Recognition of the flagellar export chaperone FlgN by a nanobody

A binder approaching this site on FlgN, from Planctomycetota, faced a mixed surface. Two helices and the loop between them placed methionine and alanine side chains beside acidic residues and exposed backbone groups. The chemical problem was to cover the nonpolar surface without stripping water from polar groups and leaving them unpaired.

Target sequence: MTPARMDSKVDALVAALDEDIRHTESTLSQLDALRGLIIKRDDAALEELLHGLKQEAESRAAAARRREAIRKDLADEMGCDLGAMTLSALKDALSGPRRQAVADRQMRLRSLIDHLKREYALTSALVADCARFNRSLMRAFFGLDAKGQTTYSARGAARHQADAALVNLHY

Starting nanobody sequence: DVQLVESGGGLVQPGGSLRLSCAASESIFSNKANAWYRQGPGEQRELVAVIMRYGSTNYADSVKGRFTISRDNAKNMVYLLMSNLRPEDTAVYYCNRFDAPPWGQGTQVTVSS

Modelled complex:
């Protein structure tokens, strides 16, 4: 396989990682806005924002599928097991500007995902506290990425809901 | 399961050469990536060289121009030719199918005057 073909796939992966970064930044912004609307008890604005969060989650899932297809192609071209094709492994096998491009996105995404976990936990706690008496808000927020039942404690709820969709990425 | 046995290490003076060999208990196809890693005392394992599915290679900057990875598909062997060895090349060297378990015991290379 020519180096130019692999280079093209790495460039496509970097573009997909930039898309993941954009989606994660958007989700953080929406969580910040959501907390404000909960405090104000603006039900109409809250419903609209929750719809936007659902749309963003769907877009993020679609982007994740595209990224995974690129990762599979890279594993095939290199001749390694799919499970071994991590960003760390790819970075180590690259040199020059492409190594740096992958490394930069990996570092950015790790930082963003850590931030997202903290913000989702804070938002989940606020939602649970405010929704002691508002069952509809509980179903809307905690149903964004789960079918049926949600199991959580104040400190664990974020993992079951958003973590399955938002933070279950291979970085 | 695939078992990997590294050999060819030893004590060598600076500027010397060694050829490391990697044997596998099962066939490793030429259509797979194979790599050499090394781990010095107290350090994390680092990639030294990789030979990819179709024969292209890449090397760590620290060994580029001095080390050569190759494979012999007929013998199911992977090699690392190390030339112009330096004290900082002292490590346990491992072969692997590109950062995938299982790992062998490795072969010690010591570069010392």
């Amino acid at each position: 396989m020519t180096p130019a073909r692999m280079d093209s796939k790495v460039d496509a992966l970097v573009a997909a990682l930039d898309e993941d970064i954009r989606h994660t930044e958007s989700t953080l912004s929406q969580l910040d806005a959501l907390r404000g609307l909960i405090i104000k008890r603006d039900d109409a604005a809250l419903e609209e924002l929750l719809h936007g969060l659902k749309q963003e989650a769907e877009s993020r899932a679609a982007a994740a599928r595209r990224r995974e297809a690129i990762r599979k192609d890279l594993a095939d071209e290199m001749g390694c097991d799919l499970g071994a094709m991590t960003l760390s492994a790819l970075k180590d096998a690259l040199s020059g500007p492409r190594r740096q491009a992958v490394a930069d996105r990996q570092m950015r995404l790790r930082s963003l995902i850590d931030h997202l976990k903290r913000e989702y936990a804070l938002t989940s706690a606020l939602v649970a506290d405010c929704a002691r008496f508002n069952r509809s808000l509980m179903r809307a927020f905690f149903g964004l990425d789960a079918k049926g039942q949600t199991t959580y404690s104040a400190r664990g709820a974020a993992r079951h809901q958003a973590d399955a969709a938002l933070v279950n990425l291979h970085y | 399961d695939v078992q990997l046995v590294e050999s060819g290490g030893g004590l060598v003076q600076p500027g010397g050469s060694l050829r490391l060999s990697c044997a596998a208990s099962e066939s490793i196809f030429s259509n797979k990536a194979n790599a050499w890693y090394r781990q010095g005392p107290g350090e994390q394992r680092e990639l030294v060289a990789v030979i990819m599915r179709y024969g292209s290679t890449n090397y760590a900057d620290s060994v580029k121009g001095r080390f050569t990875i190759s494979r012999d598909n007929a013998k199911n062997m992977v090699y690392l030719l190390m030339s112009n060895l330096r004290p900082e090349d002292t490590a346990v060297y491992y072969c692997n199918r590109f950062d995938a378990p299982p790992w062998g015991q490795g072969t010690q290379v010591t570069v010392s005057s």

Residues were numbered sequentially along each chain, without an antibody numbering scheme. All structures and binding outcomes described here were computed, and none was measured. Each variant carried one replacement in the working design, the best binder found up to that point.

1. The V50I variant was predicted to outperform the starting design in binding. In CDR2, V50 had made no consistent contact, whereas isoleucine just reached target M78 and A93, although binder L47 lost contact with target D92. The extra carbon probably extended the nonpolar surface facing the target. V50I was carried forward.

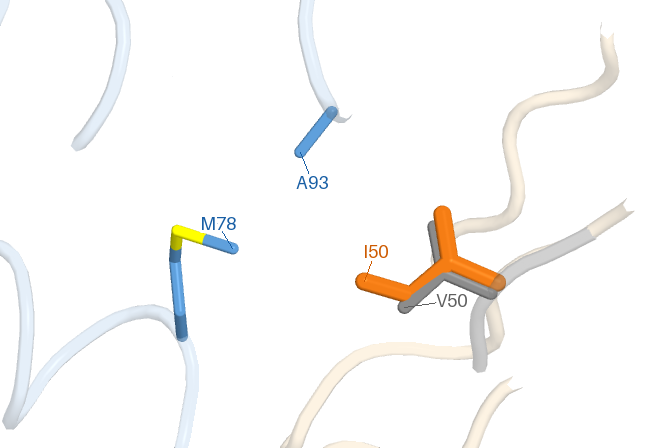
V50I beside target M78 and A93, with the old side chain in gray, the new one in orange and target residues in blue. Only one of the repeated predictions is pictured each time, with dashes for its possible hydrogen bonds; the discussion ignores those that don't recur across predictions.

2. The binder bearing A33S was modelled as engaging the target less tightly than the working design. In CDR1, A33 had formed backbone hydrogen bonds with target M78 and G79. Serine kept the M78 bond and added contacts there, but lost the G79 bond, while binder R53 lost its backbone bond to M78. The hydroxyl seemed to disturb the main-chain pairing, and alanine was retained.

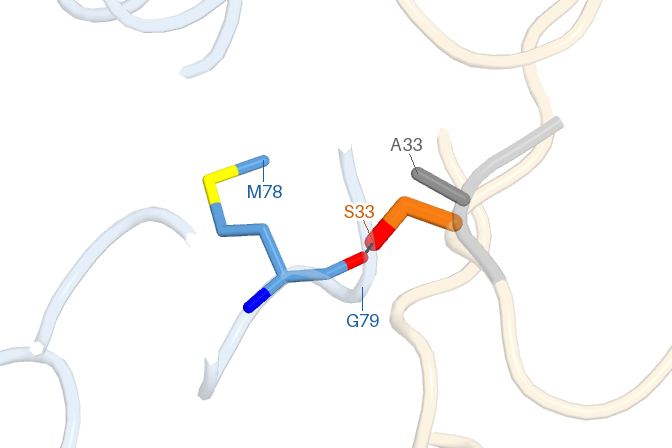
A33S beside target M78 and G79.

3. D99N produced tighter predicted binding. The CDR3 aspartate had only grazed target A84, whereas asparagine hydrogen-bonded to its backbone and lay against target A89. Binder L47 regained target D92, and binder A33 lost its bond to target M78. An amide can donate a hydrogen bond to a backbone carbonyl, as a carboxylate cannot, and removing a negative charge may also have suited this acidic site. D99N joined the working design.

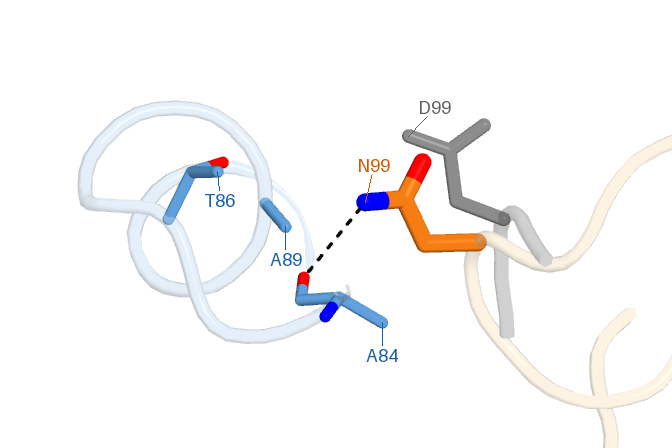
D99N beside target A84, T86 and A89.

4. In predicted binding, the I50T variant underperformed the working design. Isoleucine by then rested against target A93, while threonine merely brushed target M78. A shorter, more polar side chain presumably covered this nonpolar patch less well, so isoleucine stayed.

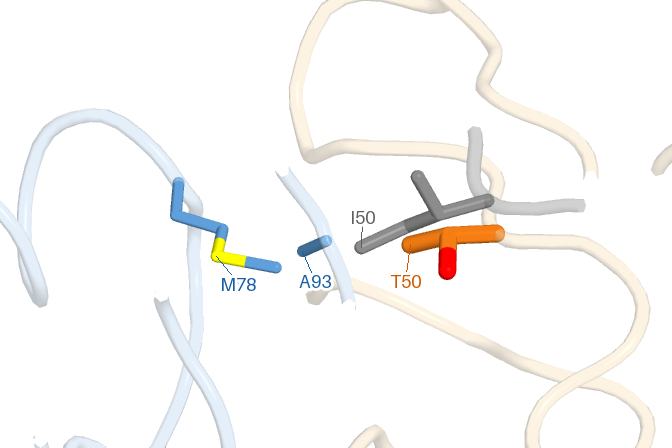
I50T beside target M78 and A93.

5. The binder bearing Y54F was expected to engage the target about as tightly as the working design. The CDR2 ring shifted its contact from target M1 to T2, at the start of the chain. The tyrosine hydroxyl appeared to contribute little, and the replacement was not adopted.

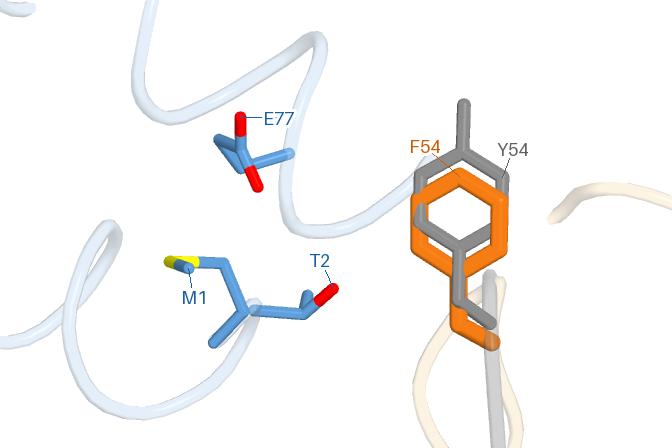
Y54F beside target M1, T2 and E77.

6. R53Y gave much weaker computed binding. In CDR2, R53 had hydrogen-bonded to the backbone of target D76, paired its own backbone with target M78 and lain against G79. Tyrosine gave up all of this for a glancing contact with target E77, and binder A33 lost its bond to target G79. The rigid ring apparently could not substitute for arginine at this helix end, and arginine was kept.

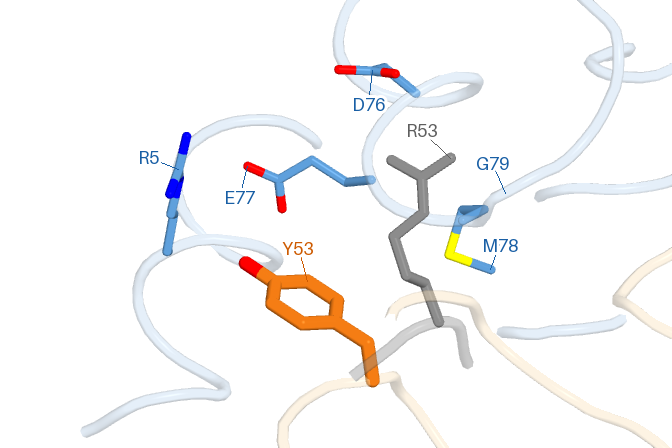
R53Y beside target R5, D76, E77, M78 and G79.

7. Predicted binding of the R53K variant paralleled that of the working design. Lysine reproduced the bonds to the backbone of target D76 and M78 and the contact with G79. A flexible chain ending in a positively charged donor seemed sufficient, but with no gain, R53 remained.

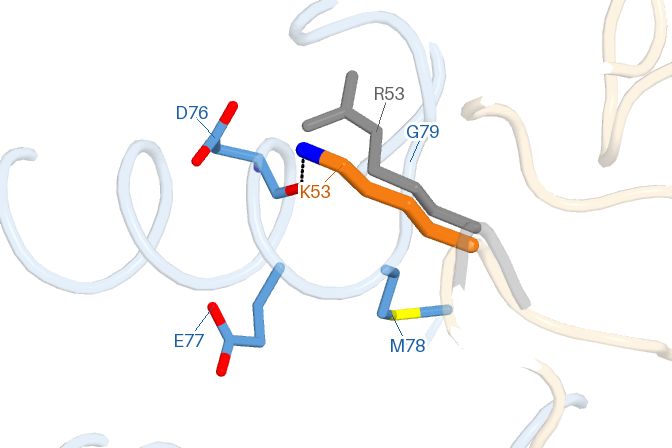
R53K beside target D76, E77, M78 and G79.

8. The binder bearing F98Y was predicted to engage the target far less tightly than the working design. In CDR3, F98 had nestled among target M78, C80, A89 and A93. Tyrosine gained a hydrogen bond to target D92 but lost C80 and A93, while binder N58 lost a bond to target S95 and binder N99 lost contact with target A89. The hydroxyl probably displaced the ring from its nonpolar seat, a cost the new bond did not repay. Phenylalanine was retained.

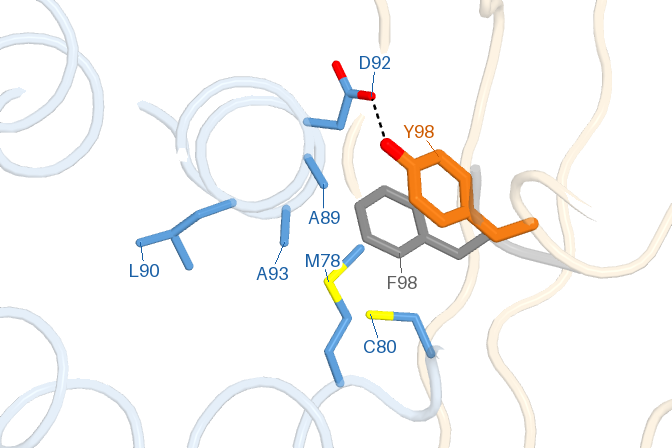
F98Y beside target M78, C80, A89, L90, D92 and A93.

9. A33Y led to far weaker predicted binding. Alanine had held a backbone hydrogen bond to target G79, but with tyrosine the complex could not be modelled reliably, so no new contacts could be assigned. Crowding of the closely approaching backbones was a plausible cause, and the variant was discarded.

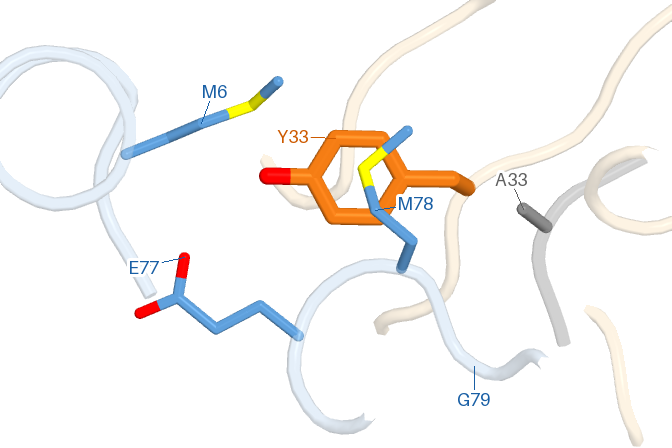
A33Y beside target M6, E77, M78 and G79.

10. The N99F variant fell short of the working design in computed binding. Phenylalanine lay against target A89 and D92 but forfeited the hydrogen bond to the A84 backbone. Since aspartate had also lacked that bond, a donor seemed more useful here than added bulk. Asparagine stayed.

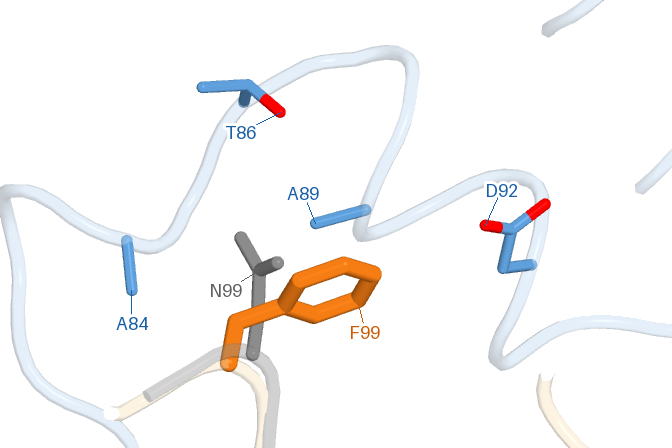
N99F beside target A84, T86, A89 and D92.

11. The binder bearing R53L was expected to hold the target far less tightly than the working design. Leucine only skimmed target E77 and M78, and the bonds to D76 and M78 disappeared. Nonpolar bulk appeared to be no substitute for a long, charged donor, and arginine was again kept.

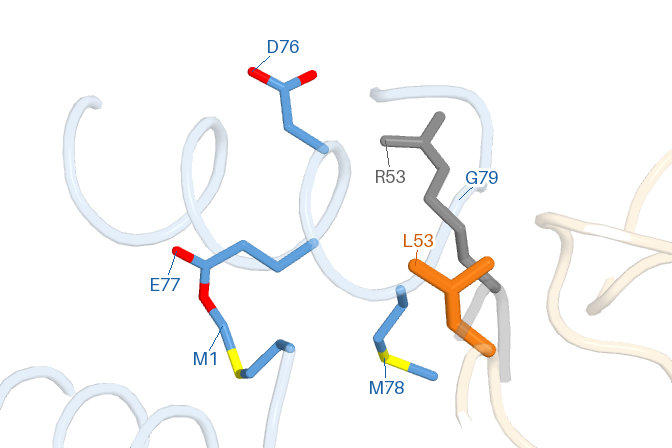
R53L beside target M1, D76, E77, M78 and G79.

12. M52F yielded tighter modelled binding. In the working design, this CDR2 methionine had contacted only target M6, whereas phenylalanine spanned M6, M78 and A93. Binder Y54 also gained contact with target E77. The broad ring probably joined these nonpolar side chains into one covered patch. M52F was carried forward.

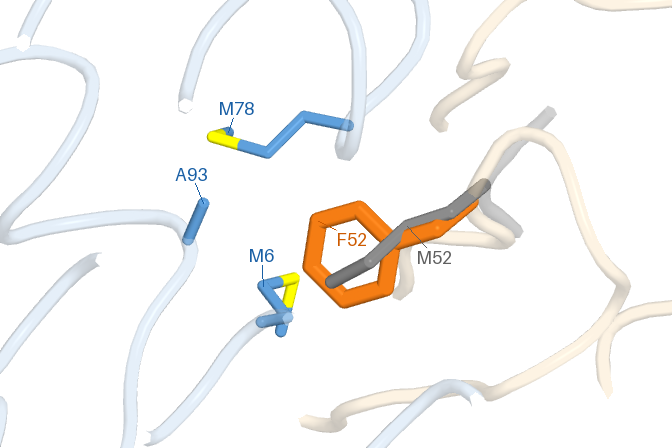
M52F beside target M6, M78 and A93.

13. The R53K variant, now made alongside F52, roughly matched the working design in predicted binding. Lysine again preserved the interactions with target D76, M78 and G79, suggesting that the neighboring ring had not altered the needs of this position. R53 remained.

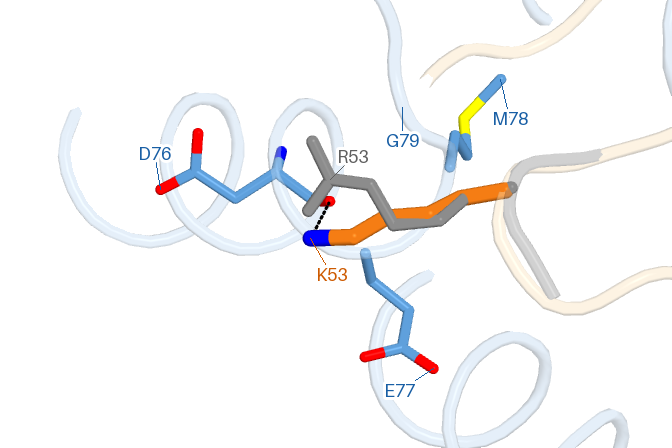
R53K beside target D76, E77, M78 and G79.

14. The binder bearing Y54A was computed to engage the target about as tightly as the working design. Tyrosine had touched target T2 and E77, while alanine touched M1 instead. Even the ring therefore seemed dispensable, although its removal brought no advantage and Y54 was kept.

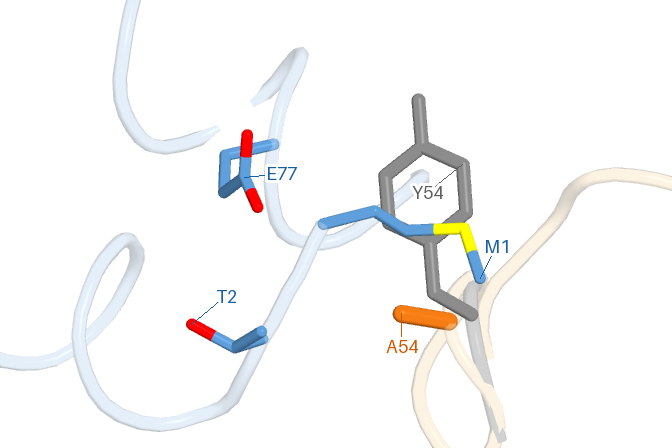
Y54A beside target M1, T2 and E77.

15. F52L resulted in weaker predicted binding. Leucine reached the same target residues, M6, M78 and A93, so its partners alone did not explain the loss. Nearby, binder F98 lost target M78, binder Y54 lost target E77, and binder N58 moved its hydrogen bond from target A93 to D92. The smaller side chain may have filled the space less fully and let its neighbors shift. Phenylalanine stayed.

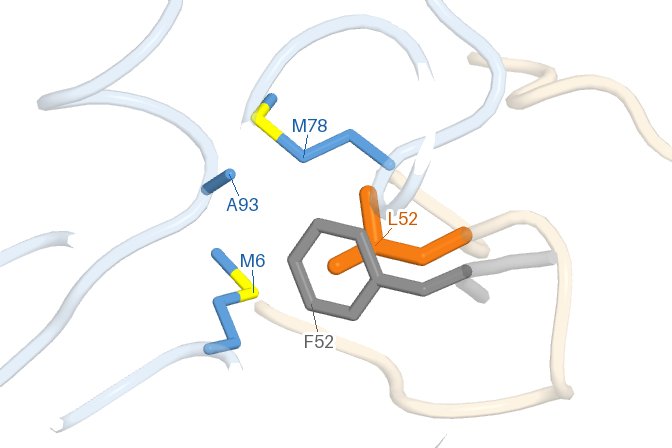
F52L beside target M6, M78 and A93.

16. The R53Q variant trailed the working design in predicted binding. Glutamine kept the bonds to target D76 and M78 and added one to the E77 backbone, although binder Y54 lost contact with that residue. Hydrogen bonding thus did not account for the decline. The missing positive charge, near acidic residues and the electronegative end of a helix, was a likelier cause and fitted the results for lysine, leucine and tyrosine. Arginine was retained.

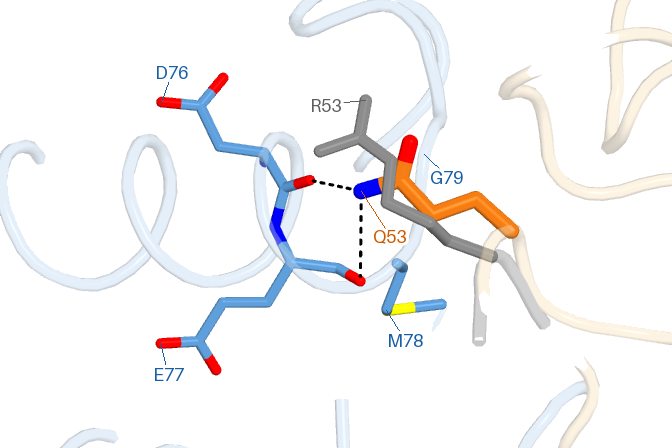
R53Q beside target D76, E77, M78 and G79.

The best design overall was V50I/M52F/D99N. It was predicted to bind far better than the starting nanobody, with moderate confidence in the modelled interface.

Final nanobody sequence: DVQLVESGGGLVQPGGSLRLSCAASESIFSNKANAWYRQGPGEQRELVAIIFRYGSTNYADSVKGRFTISRDNAKNMVYLLMSNLRPEDTAVYYCNRFNAPPWGQGTQVTVSS

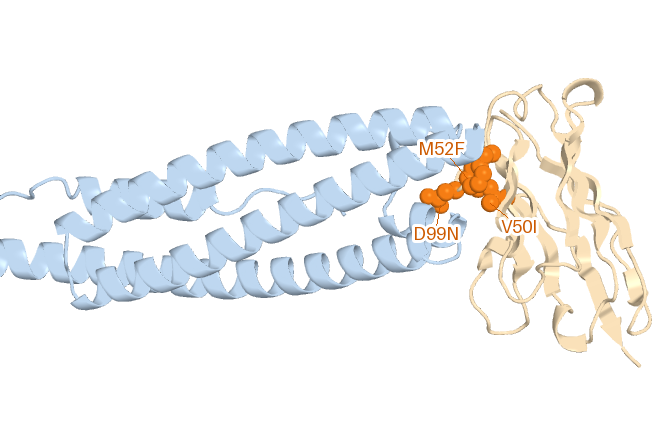
The final complex, with the target in pale blue, the binder in pale orange and the side chains that differ from the start as orange spheres.

The predictions favored a nonpolar center over target M6, M78, C80, A89 and A93, built from phenylalanine at binder positions 52 and 98 and supported by isoleucine at 50. Around it, they favored a small alanine at binder position 33 for backbone pairing with target G79, arginine or lysine at 53 for the helix end at target D76, and asparagine at 99 as a donor to the target A84 backbone. The final model also included a salt bridge from binder K32 to target D81 and a hydrogen bond from binder N58 to the target A93 backbone, though neither position was varied. Binder position 54 tolerated both large and small side chains. The choices to avoid, by these predictions, were a hydroxyl at 33, 50 or 98, bulk at 33, an aliphatic side chain in place of the ring at 52, an uncharged residue at 53, and an acid or aromatic ring at 99.